# Fitting an antibody to an acidic, partly nonpolar face of MSS4

A surface that mixes carboxylates with exposed hydrophobic side chains poses a chemical problem: a binder must cover the nonpolar groups without stripping water from charges it cannot satisfy. This site on the guanine nucleotide exchange factor MSS4 set acidic loops beside phenylalanines and other nonpolar residues, and the binder was an antibody Fv. All structures and binding outcomes described here were computed, not measured.

Target: MEPAEQPSELVSAEGRNRKAVLCQRCGSRVLQPGTALFSRRQLFLPSMRKKPALSDGSNPDGDLLQEHWLVEDMFIFENVGFTKDVGNIKFLVCADCEIGPIGWHCLDDKNSFYVALERVSHE

Starting design: VH: EVKLHQSGAELVNPGASVKISCKAPGYTFTAGLIEWVKQRPGHGLEWIGEIDPLEDKTNYNEKFKDKATFTADTSSNTAYMQLSSLTSDDSAVYYCAKLGFHYWGQGTTVTVSS VL: DIELTQSPSSMYASLGERVTITCKASQDIDNKFNWFQQKPGKSPKTLIYHANILKDGVPSRFSGSGSGQDYSLIISSLEFEDMGIYYCLQYYSSPKTFGGGTKLELK

Predicted structure:
């Protein structure tokens, strides 16, 4: 992954999602086309599972993920739930089937919500 | 599509209290705020307030802060709104909503006898 | 409190007509704004959120526009199933407030 390049099939010239963002397991809509910005940021997300633990501190398994959809308002999501706080972090899950984490939110940065490109599908 | 189920209609006497329940599944229950809304015929929709079920924090519309009390039970995935000291002005349909109002309960009709 | 002035309060329209409903906020609300449709005996249903995002499953004849204080809901070609009451909502500041509603009836 190169800093100067973006996945062109998924990212518009304006840096927005070209396609809808969907849950990989159940297909429910997470984000409509054009509603999020592509963001390159290194974030640790625990391994995906149904009903992830409400605490991240006891689970060493996960991925350092680099590519995310960023939104500034939680109400832009159609179908996202949040885990309990893990320190200063909430993780995002599918609200319908509860698989996750698919995303990451820092409580100190109230207007920044990240959904990992690798943890969702695009249609 | 409907993720919220509310308790049934209530017929109550003036001065009594009523407790309305709103049940949501797992992570949907804990995802963000549970909103409570009042609808009377001819008065449209009024926001009563909200509760964060994870942090047990409430935010009430000033007009309702002496009327409504919110609680939440994460073990049963159920939020509650208690309405106290009922008068005829409290006769209405009450809704719960979640996920930025993307999901609404079916409504609970409260009728306060005259 | 932020007041939402919704116009018109009621209207008649013909099938296939373009319908515009407006909602004016008493201050800038930064697109923290939703549109709902409510049919008799039913719960409100979200049509448009964040001023201009169409909710999945809502027909594409619905759209939202506006910014700042002035917002519009547009139905490009009215269909029979679109009859009902439409409400706007701001969630920019507490208390959250709704517009007074617009009743849309077939002419």
């Amino acid at each position: 992954m190169e800093p100067a390049e973006q996945p062109s099939e998924l990212v518009s010239a304006e840096g927005r999602n070209r396609k809808a963002v969907l849950c990989q397991r159940c297909g429910s809509r997470v984000l409509q086309p054009g509603t999020a910005l592509f963001s390159r940021r290194q974030l640790f997300l625990p391994s995906m599972r149904k009903k992830p633990a409400l605490s991240d501190g006891s689970n060493p398994d996960g991925d350092l993920l680099q590519e995310h959809w960023l939104v500034e308002d939680m109400f832009i999501f159609e179908n996202v739930g949040f885990t309990k706080d893990v320190g200063n972090i909430k993780f995002l899950v599918c609200a319908d089937c509860e698989i996750g984490p698919i995303g990451w939110h820092c409580l100190d940065d109230k207007n920044s919500f990240y959904v990992a490109l690798e943890r969702v599908s695009h249609e | 599509e409907v993720k919220l189920h509310q308790s049934g209609a209530e017929l109550v006497n003036p001065g009594a209290s009523v407790k309305i329940s709103c049940k949501a599944p797992g992570y949907t229950f804990t995802a963000g705020l549970i909103e409570w809304v009042k609808q009377r015929p001819g008065h449209g929709l009024e926001w009563i307030g909200e509760i964060d079920p994870l942090e047990d924090k409430t935010n009430y519309n000033e007009k309702f802060k002496d009327k409504a009390t919110f609680t939440a039970d994460t073990s049963s995935n159920t939020a509650y709104m208690q309405l106290s000291s009922l008068t005829s002005d409290d006769s209405a349909v009450y809704y719960c909503a979640k996920l930025g109002f993307h999901y609404w309960g079916q409504g609970t009709t409260v009728t306060v006898s005259s | 409190d932020i007041e939402l002035t919704q116009s018109p309060s009621s209207m008649y329209a013909s099938l296939g007509e373009r319908v515009t409903i407006t909602c004016k906020a008493s201050q800038d609300i930064d697109n923290k704004f939703n549109w709902f449709q409510q049919k008799p005996g039913k719960s409100p249903k979200t049509l448009i959120y964040h001023a201009n995002i169409l909710k999945d499953g809502v027909p594409s004849r619905f759209s939202g526009s506006g910014s700042g204080q002035d917002y519009s809901l547009i139905i490009s070609s009215l269909e029979f199933e679109d009859m009902g009451i439409y409400y706007c909502l701001q969630y920019y500041s507490s208390p959250k407030t709704f517009g007074g509603g617009t009743k849309l009836e077939l002419k």

Heavy- and light-chain residues carry the prefixes H: and L:, and target residues have none. Numbering is sequential along each chain and follows no antibody scheme. Each candidate was built on, and compared with, the working design, meaning the best so far.

## 1. H:Y27W and H:G100W

In CDR-H1, H:Y27 lay against K51, P52, T83, V93 and E98, with hydrogen bonds to P52 and E98. H:G100, in CDR-H3, only grazed F75. The pair was predicted to be neutral and was not kept. H:W27 touched just A95, while H:W100 packed against M74, F75 and F82. New nonpolar contact may have offset the losses around CDR-H1.

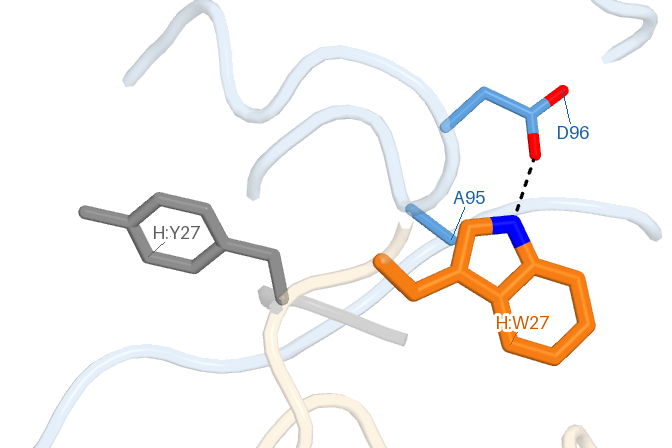
H:Y27W near A95 and D96, with old side chains gray, new ones orange and target residues blue. Throughout, dashed lines are the polar contacts of just the one model drawn; the text counts only contacts that most of the models share.

## 2. H:L99N, H:H102R and L:P95V

In CDR-H3, H:L99 brushed F75, E78, V80 and A95, while H:H102 hydrogen-bonded to the F77 backbone and rested on E78. L:P95 had no persistent target contact. This candidate came out behind in the prediction. H:R102 added contacts with F75, but H:N99 only skimmed N79 and V80, and H:T28 lost its bond to A95. A polar amide may have suited the nonpolar surroundings of position 99 poorly.

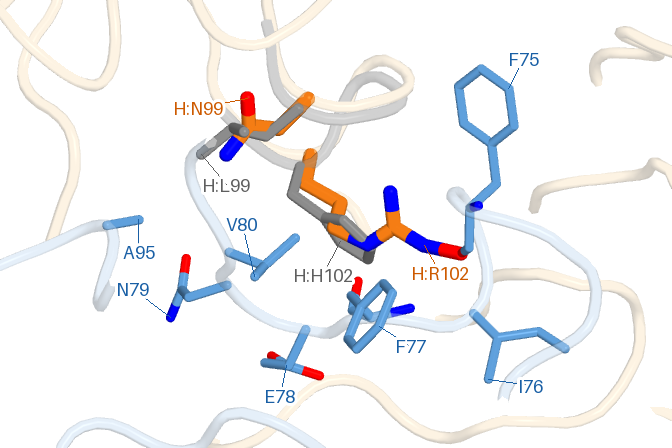
H:H102R and H:L99N beside the F75–V80 segment and A95.

## 3. H:Y27I and L:K32R

These substitutions replaced the broadly contacting H:Y27 and, in CDR-L1, a lysine that leaned on D73. The result was a large predicted gain, and this became the working design. L:R32 kept the D73 contact, formed a salt bridge and a backbone hydrogen bond with E72, and bonded to N111. Its branched guanidinium group plausibly served several acceptors better than lysine's amine. H:I27 hardly reached the target, but H:T28 gained a backbone-to-backbone bond with A95, so either substitution could have contributed.

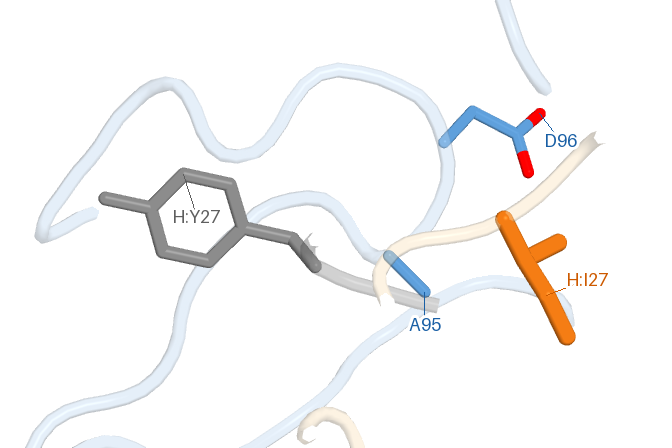
H:Y27I near A95 and D96, with the old binder overlaid on the new pose.

## 4. H:G26K, H:L54H and L:D56G

H:G26 sat at the edge of D96, and H:L54 packed against T83 and K84. L:D56, in CDR-L2, formed a salt bridge with R29 and bonded through its backbone to E78. The modelled interface deteriorated sharply, and no reliable pose emerged. Glycine could not have kept the salt bridge, but the other substitutions might have mattered as much.

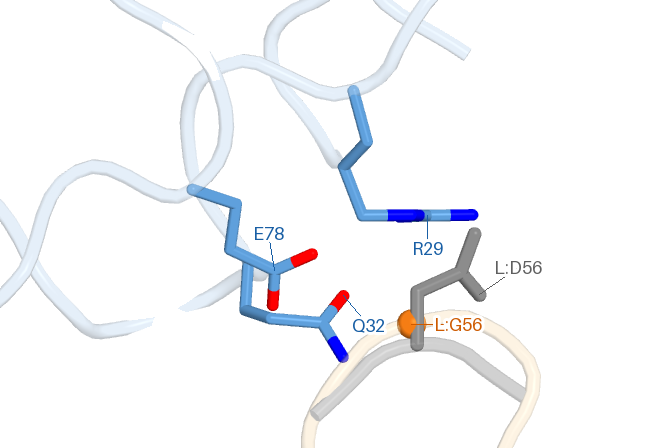
L:D56G with R29, Q32 and E78.

## 5. H:T28S and L:Y91R

H:T28 bonded to the A95 backbone and touched E98. L:Y91, in CDR-L3, hydrogen-bonded to D73 and packed against both D73 and F75. The candidate fell far behind in the prediction. H:S28 bonded to E98 and L:R91 formed a salt bridge with D73, but the pose moved and bonds elsewhere disappeared, including that from L:R32 to N111. The new charge pair apparently did not compensate for the rearrangement.

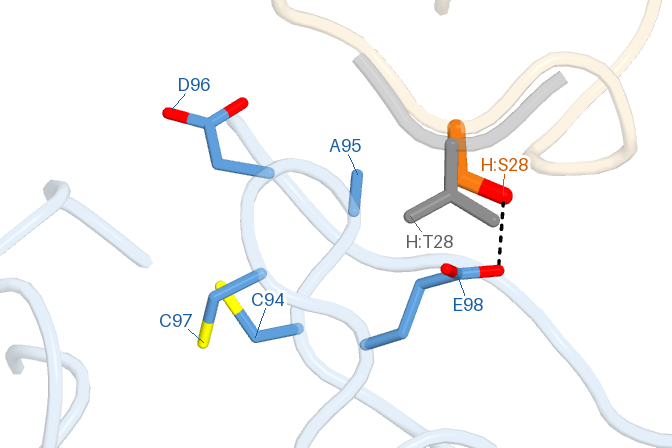
H:T28S beside the C94–E98 segment.

## 6. L:L54F and L:Y91I

L:L54 used its backbone to bond to Q32 of the target, while L:Y91 spanned D73 and F75. Replacing both was predicted to be strongly deleterious, and the complex could not be modelled with confidence. Isoleucine offered neither a hydroxyl for D73 nor a ring for F75, a plausible cost, although the effect of L:F54 could not be separated.

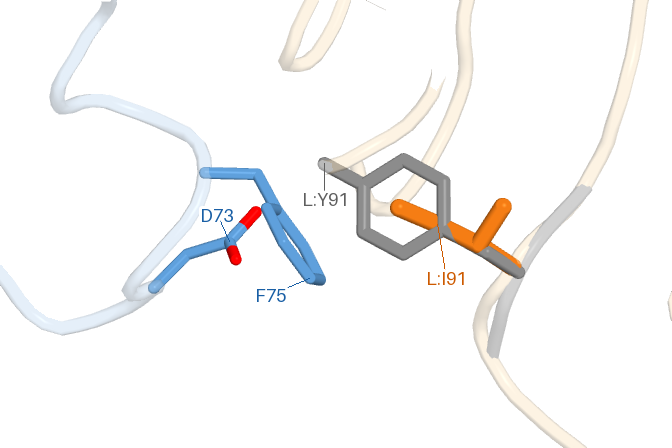
L:Y91I near D73 and F75, overlaid on the earlier pose.

## 7. L:Y91R

Here the tyrosine contacting D73 and F75 was replaced on its own. A large predicted loss followed, with no dependable pose. This substitution was therefore sufficient to do the damage, even with an aspartate nearby. The position probably needed tyrosine's combination of a rigid aromatic face and a hydrogen-bonding tip, which fitted the isoleucine result too.

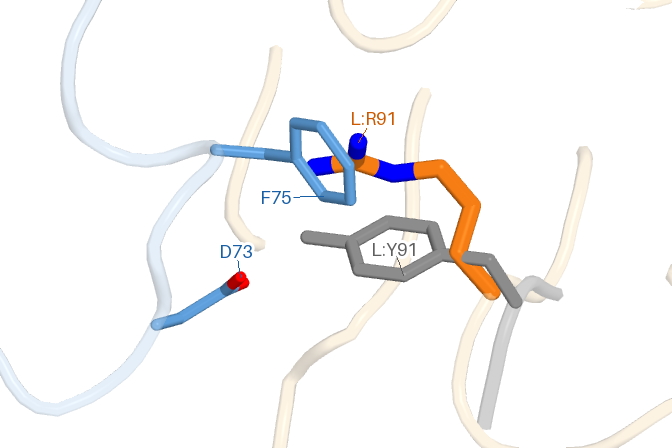
L:Y91R near D73 and F75, overlaid on the earlier pose.

## 8. H:G32T

H:G32, in CDR-H1, made only glancing contact with G81 and F82. The modelled interface improved, and the threonine was carried forward. It scarcely touched V80 and G81 itself, but neighbouring H:A31 now packed on F82 and formed a backbone-to-backbone bond with it. H:T28 gave up its A95 bonds, and H:K3 its salt bridge with D96. The β-branched residue may have restricted the loop to a shape that suited the target strand.

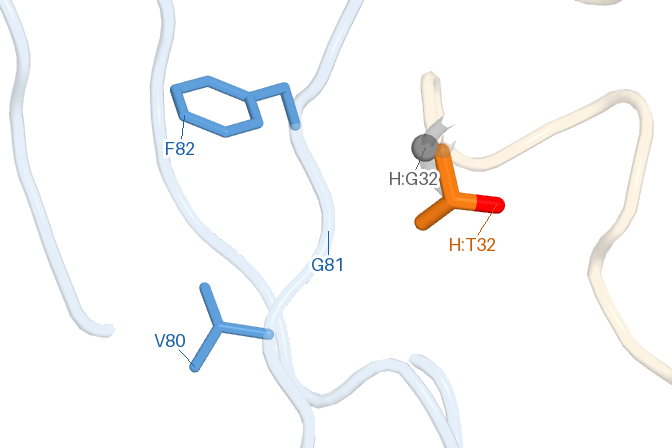
H:G32T beside V80, G81 and F82.

## 9. H:F29V, H:L99Y and L:Y91R

H:F29 rested against K51 and E98, H:L99 against A95, and L:Y91 against D73 and F75. Together the substitutions were predicted to be severely deleterious, leaving no trustworthy pose. Because L:Y91R had already caused a similar loss alone, little could be inferred about the heavy-chain positions.

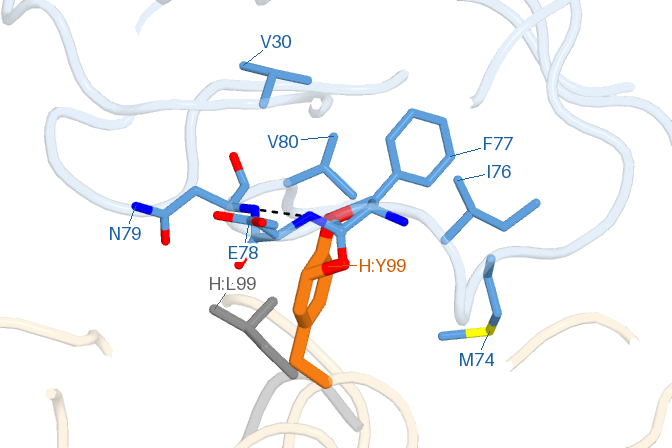
H:L99Y with V30, M74 and the I76–V80 segment.

## 10. H:G26R, H:G100L and L:D56L

The two glycines lay just within reach of E98 and F75, respectively, and L:D56 paired with R29. This combination came out well behind in the prediction. H:L100 packed on F75, but H:R26 only brushed D96. L:L56 still touched R29 without the salt bridge or the backbone bond to E78, and H:H102 lost its packing on E78. The added hydrophobic contact seemed insufficient to repay those losses.

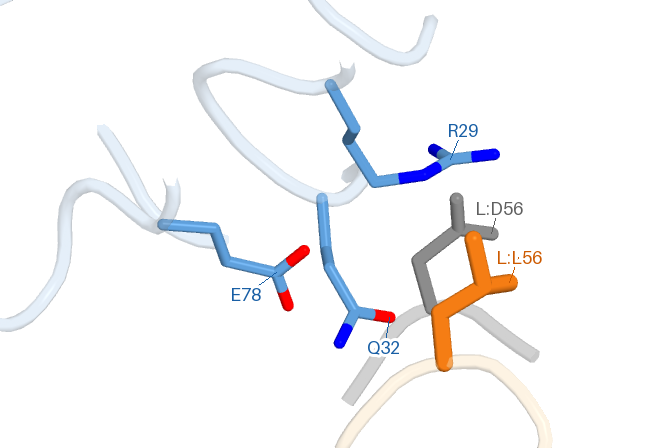
L:D56L with R29, Q32 and E78.

## 11. H:G100R

This candidate changed only the CDR-H3 glycine that grazed F75. The predicted loss was large, and the binder found no convincing placement. Size alone was an unlikely explanation, since tryptophan had been accommodated in candidate 1, albeit in a different background. More probably, a charged side chain was poorly suited to the nonpolar patch around M74 and F75.

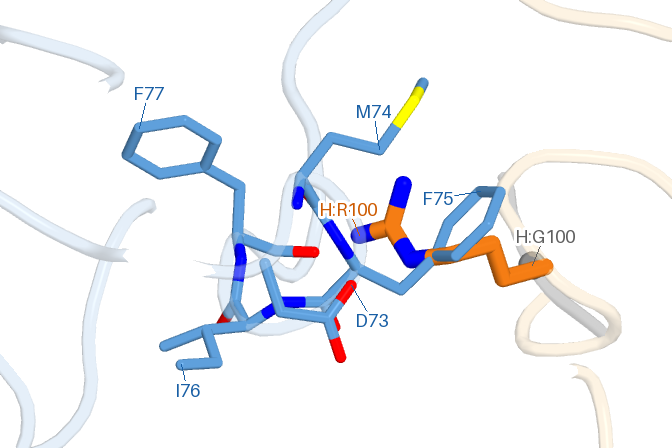
H:G100R beside the D73–F77 segment, overlaid on the earlier pose.

## 12. H:L99I, L:Y49W and L:K55D

H:L99 touched A95, and L:K55 lightly contacted Q32 and E78. The framework residue L:Y49 packed on F75, I76 and E78, bonding to E78 and the I76 backbone. The modelled interface deteriorated markedly. In a shifted pose, H:I99 reached M74 and F75, but L:W49 retained only a faint F75 contact. L:D55 bonded to Q32 while placing negative charge near E78. Lost tyrosine contacts and charge repulsion were both likely contributors.

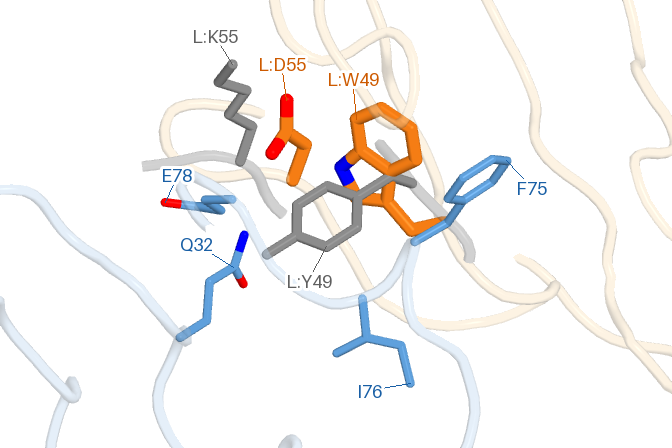
L:Y49W and L:K55D with Q32, F75, I76 and E78.

## 13. H:D52S, H:L54N and L:K96Y

In CDR-H2, H:D52 had no lasting target contact and H:L54 lay against T83 and K84. L:K96, in CDR-L3, also lacked a stable partner. The set was predicted to be beneficial and became the working design. The pose shifted: H:N54 bonded to E98 and the F82 backbone, H:S52 skimmed F82, and L:Y96 packed on F75. H:T28 also paired with the D96 backbone. An amide facing polar groups and a ring facing phenylalanine both made chemical sense, but neither was tested alone.

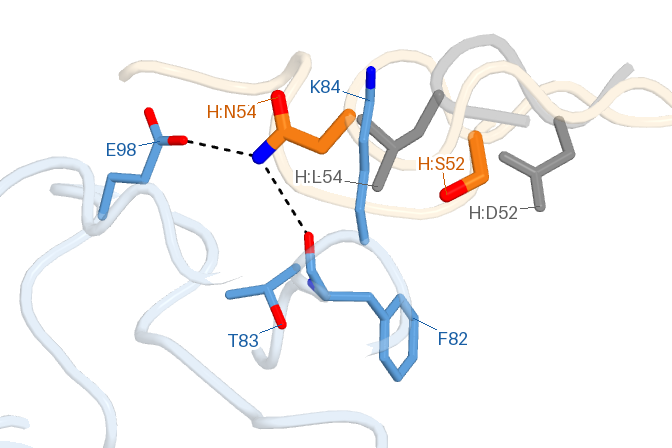
H:L54N and H:D52S with F82, T83, K84 and E98.

## 14. H:E55P, H:G100P and L:D56Y

H:E55 packed on F82 and formed a salt bridge with K90, despite lying near D85. H:G100 grazed F75, and L:D56 paired with R29. The prediction showed a heavy loss. H:P100 packed on F75 and L:Y56 on R29, but both salt bridges were gone, and H:P55 hardly touched the target. H:D56 and H:K57 also lost their bridges to K84 and D85, suggesting that proline had disturbed the CDR-H2 charge network.

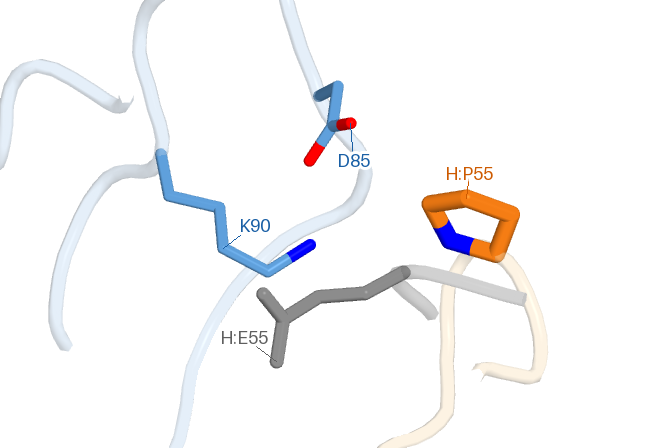
H:E55P near D85 and K90, with the old binder overlaid on the new pose.

## 15. L:H50F

L:H50, in CDR-L2, hydrogen-bonded to E72 and D73 and packed against them and I76. Phenylalanine came out level in the prediction, so histidine stayed. The new ring preserved the packing without the hydrogen bonds. L:Y91 also lost its D73 bond, while L:R32 gained a salt bridge to D73 and L:Y49 bonded to E78. The neighbouring polar contacts apparently rearranged enough to compensate.

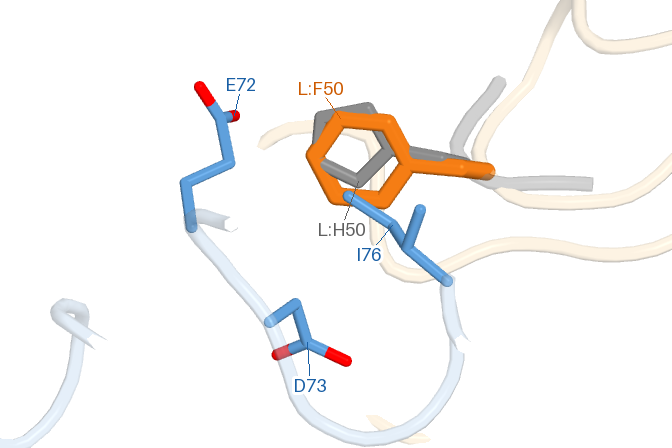
L:H50F with E72, D73 and I76.

## 16. H:I27Y, H:T32G and L:R32K

These substitutions restored three starting residues. H:I27 had been touching D96, H:T32 bonding to the V80 backbone and packing on A95, and L:R32 engaging E72, D73 and N111. The candidate came out far behind in the prediction. H:Y27 touched E98, H:G32 made only marginal contacts, and L:K32 kept only D73. H:L99 also left M74 and F75. This supported the earlier substitutions as a group, without apportioning credit.

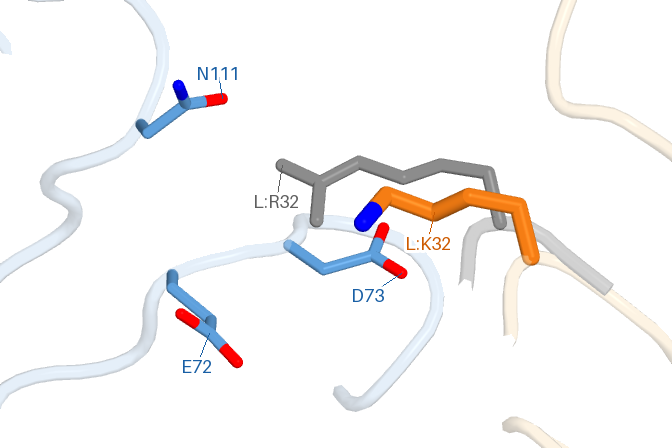
L:R32K with E72, D73 and N111.

## 17. L:K55R and L:Y96H

L:K55 formed a salt bridge with E78 but also lay near positively charged R29, and L:Y96 packed on F75. The changes were predicted to be neutral and were not adopted. L:R55 and L:H96 only brushed Q32 and F75, respectively. Relief of repulsion might have offset the lost salt bridge, but the contacts did not fully explain the tie.

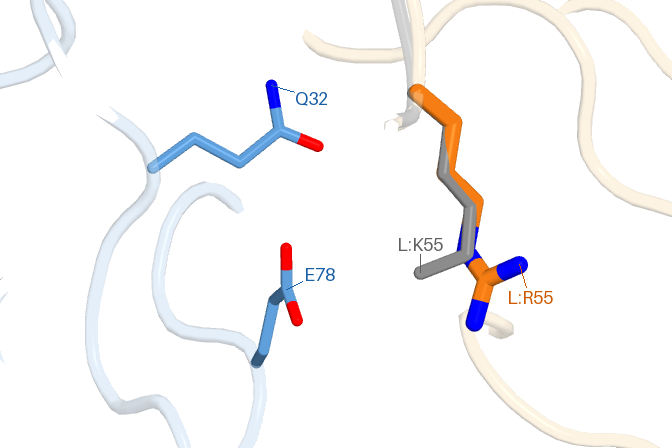
L:K55R with Q32 and E78.

## What the predictions favored on MSS4

Candidate 13 was the best overall, far ahead of the start in the prediction and with a confidently modelled interface. It carried H:Y27I, H:G32T, H:D52S, H:L54N, L:K32R and L:K96Y.

Final design: VH: EVKLHQSGAELVNPGASVKISCKAPGITFTATLIEWVKQRPGHGLEWIGEISPNEDKTNYNEKFKDKATFTADTSSNTAYMQLSSLTSDDSAVYYCAKLGFHYWGQGTTVTVSS VL: DIELTQSPSSMYASLGERVTITCKASQDIDNRFNWFQQKPGKSPKTLIYHANILKDGVPSRFSGSGSGQDYSLIISSLEFEDMGIYYCLQYYSSPYTFGGGTKLELK

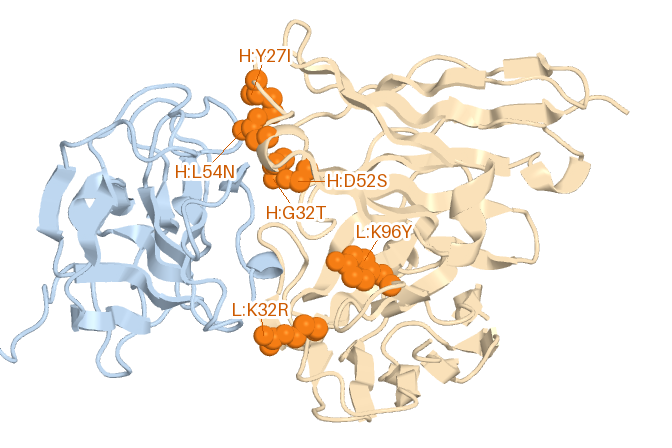
The final complex, with the target pale blue, the binder pale orange and side chains differing from the start as orange spheres.

The predictions favored a nonpolar centre around F75, covered by H:L33, H:L99, H:F101, L:Y91 and L:Y96, with H:L99 extending to M74, F77, V80 and F82. L:Y91 joined that centre to D73 and was best left as tyrosine. The acidic E72–D73 edge suited arginine at L:32 and a ring at L:50, either histidine or phenylalanine, while L:Y49 and L:I53 covered I76.

On the heavy-chain side, the models favored backbone recognition of V80, F82, A95 and D96, with threonine at H:32, isoleucine at H:27 and asparagine at H:54. Of these, only the threonine was shown to help alone. Complementary charges lined the rim: L:D56 met R29, H:E55 met K90, H:D56 met K84, H:K57 met D85 and H:K98 met D96.

The clearest choices to avoid were arginine at L:91 or H:100, both beside F75, despite the acidic surroundings. Removing the carboxylates at L:56 or H:55, or combining L:Y49W with L:K55D, also accompanied large predicted losses, though always alongside other substitutions. Overall, the predictions favored keeping the centre uncharged and placing charges at its edges, where they had specific partners.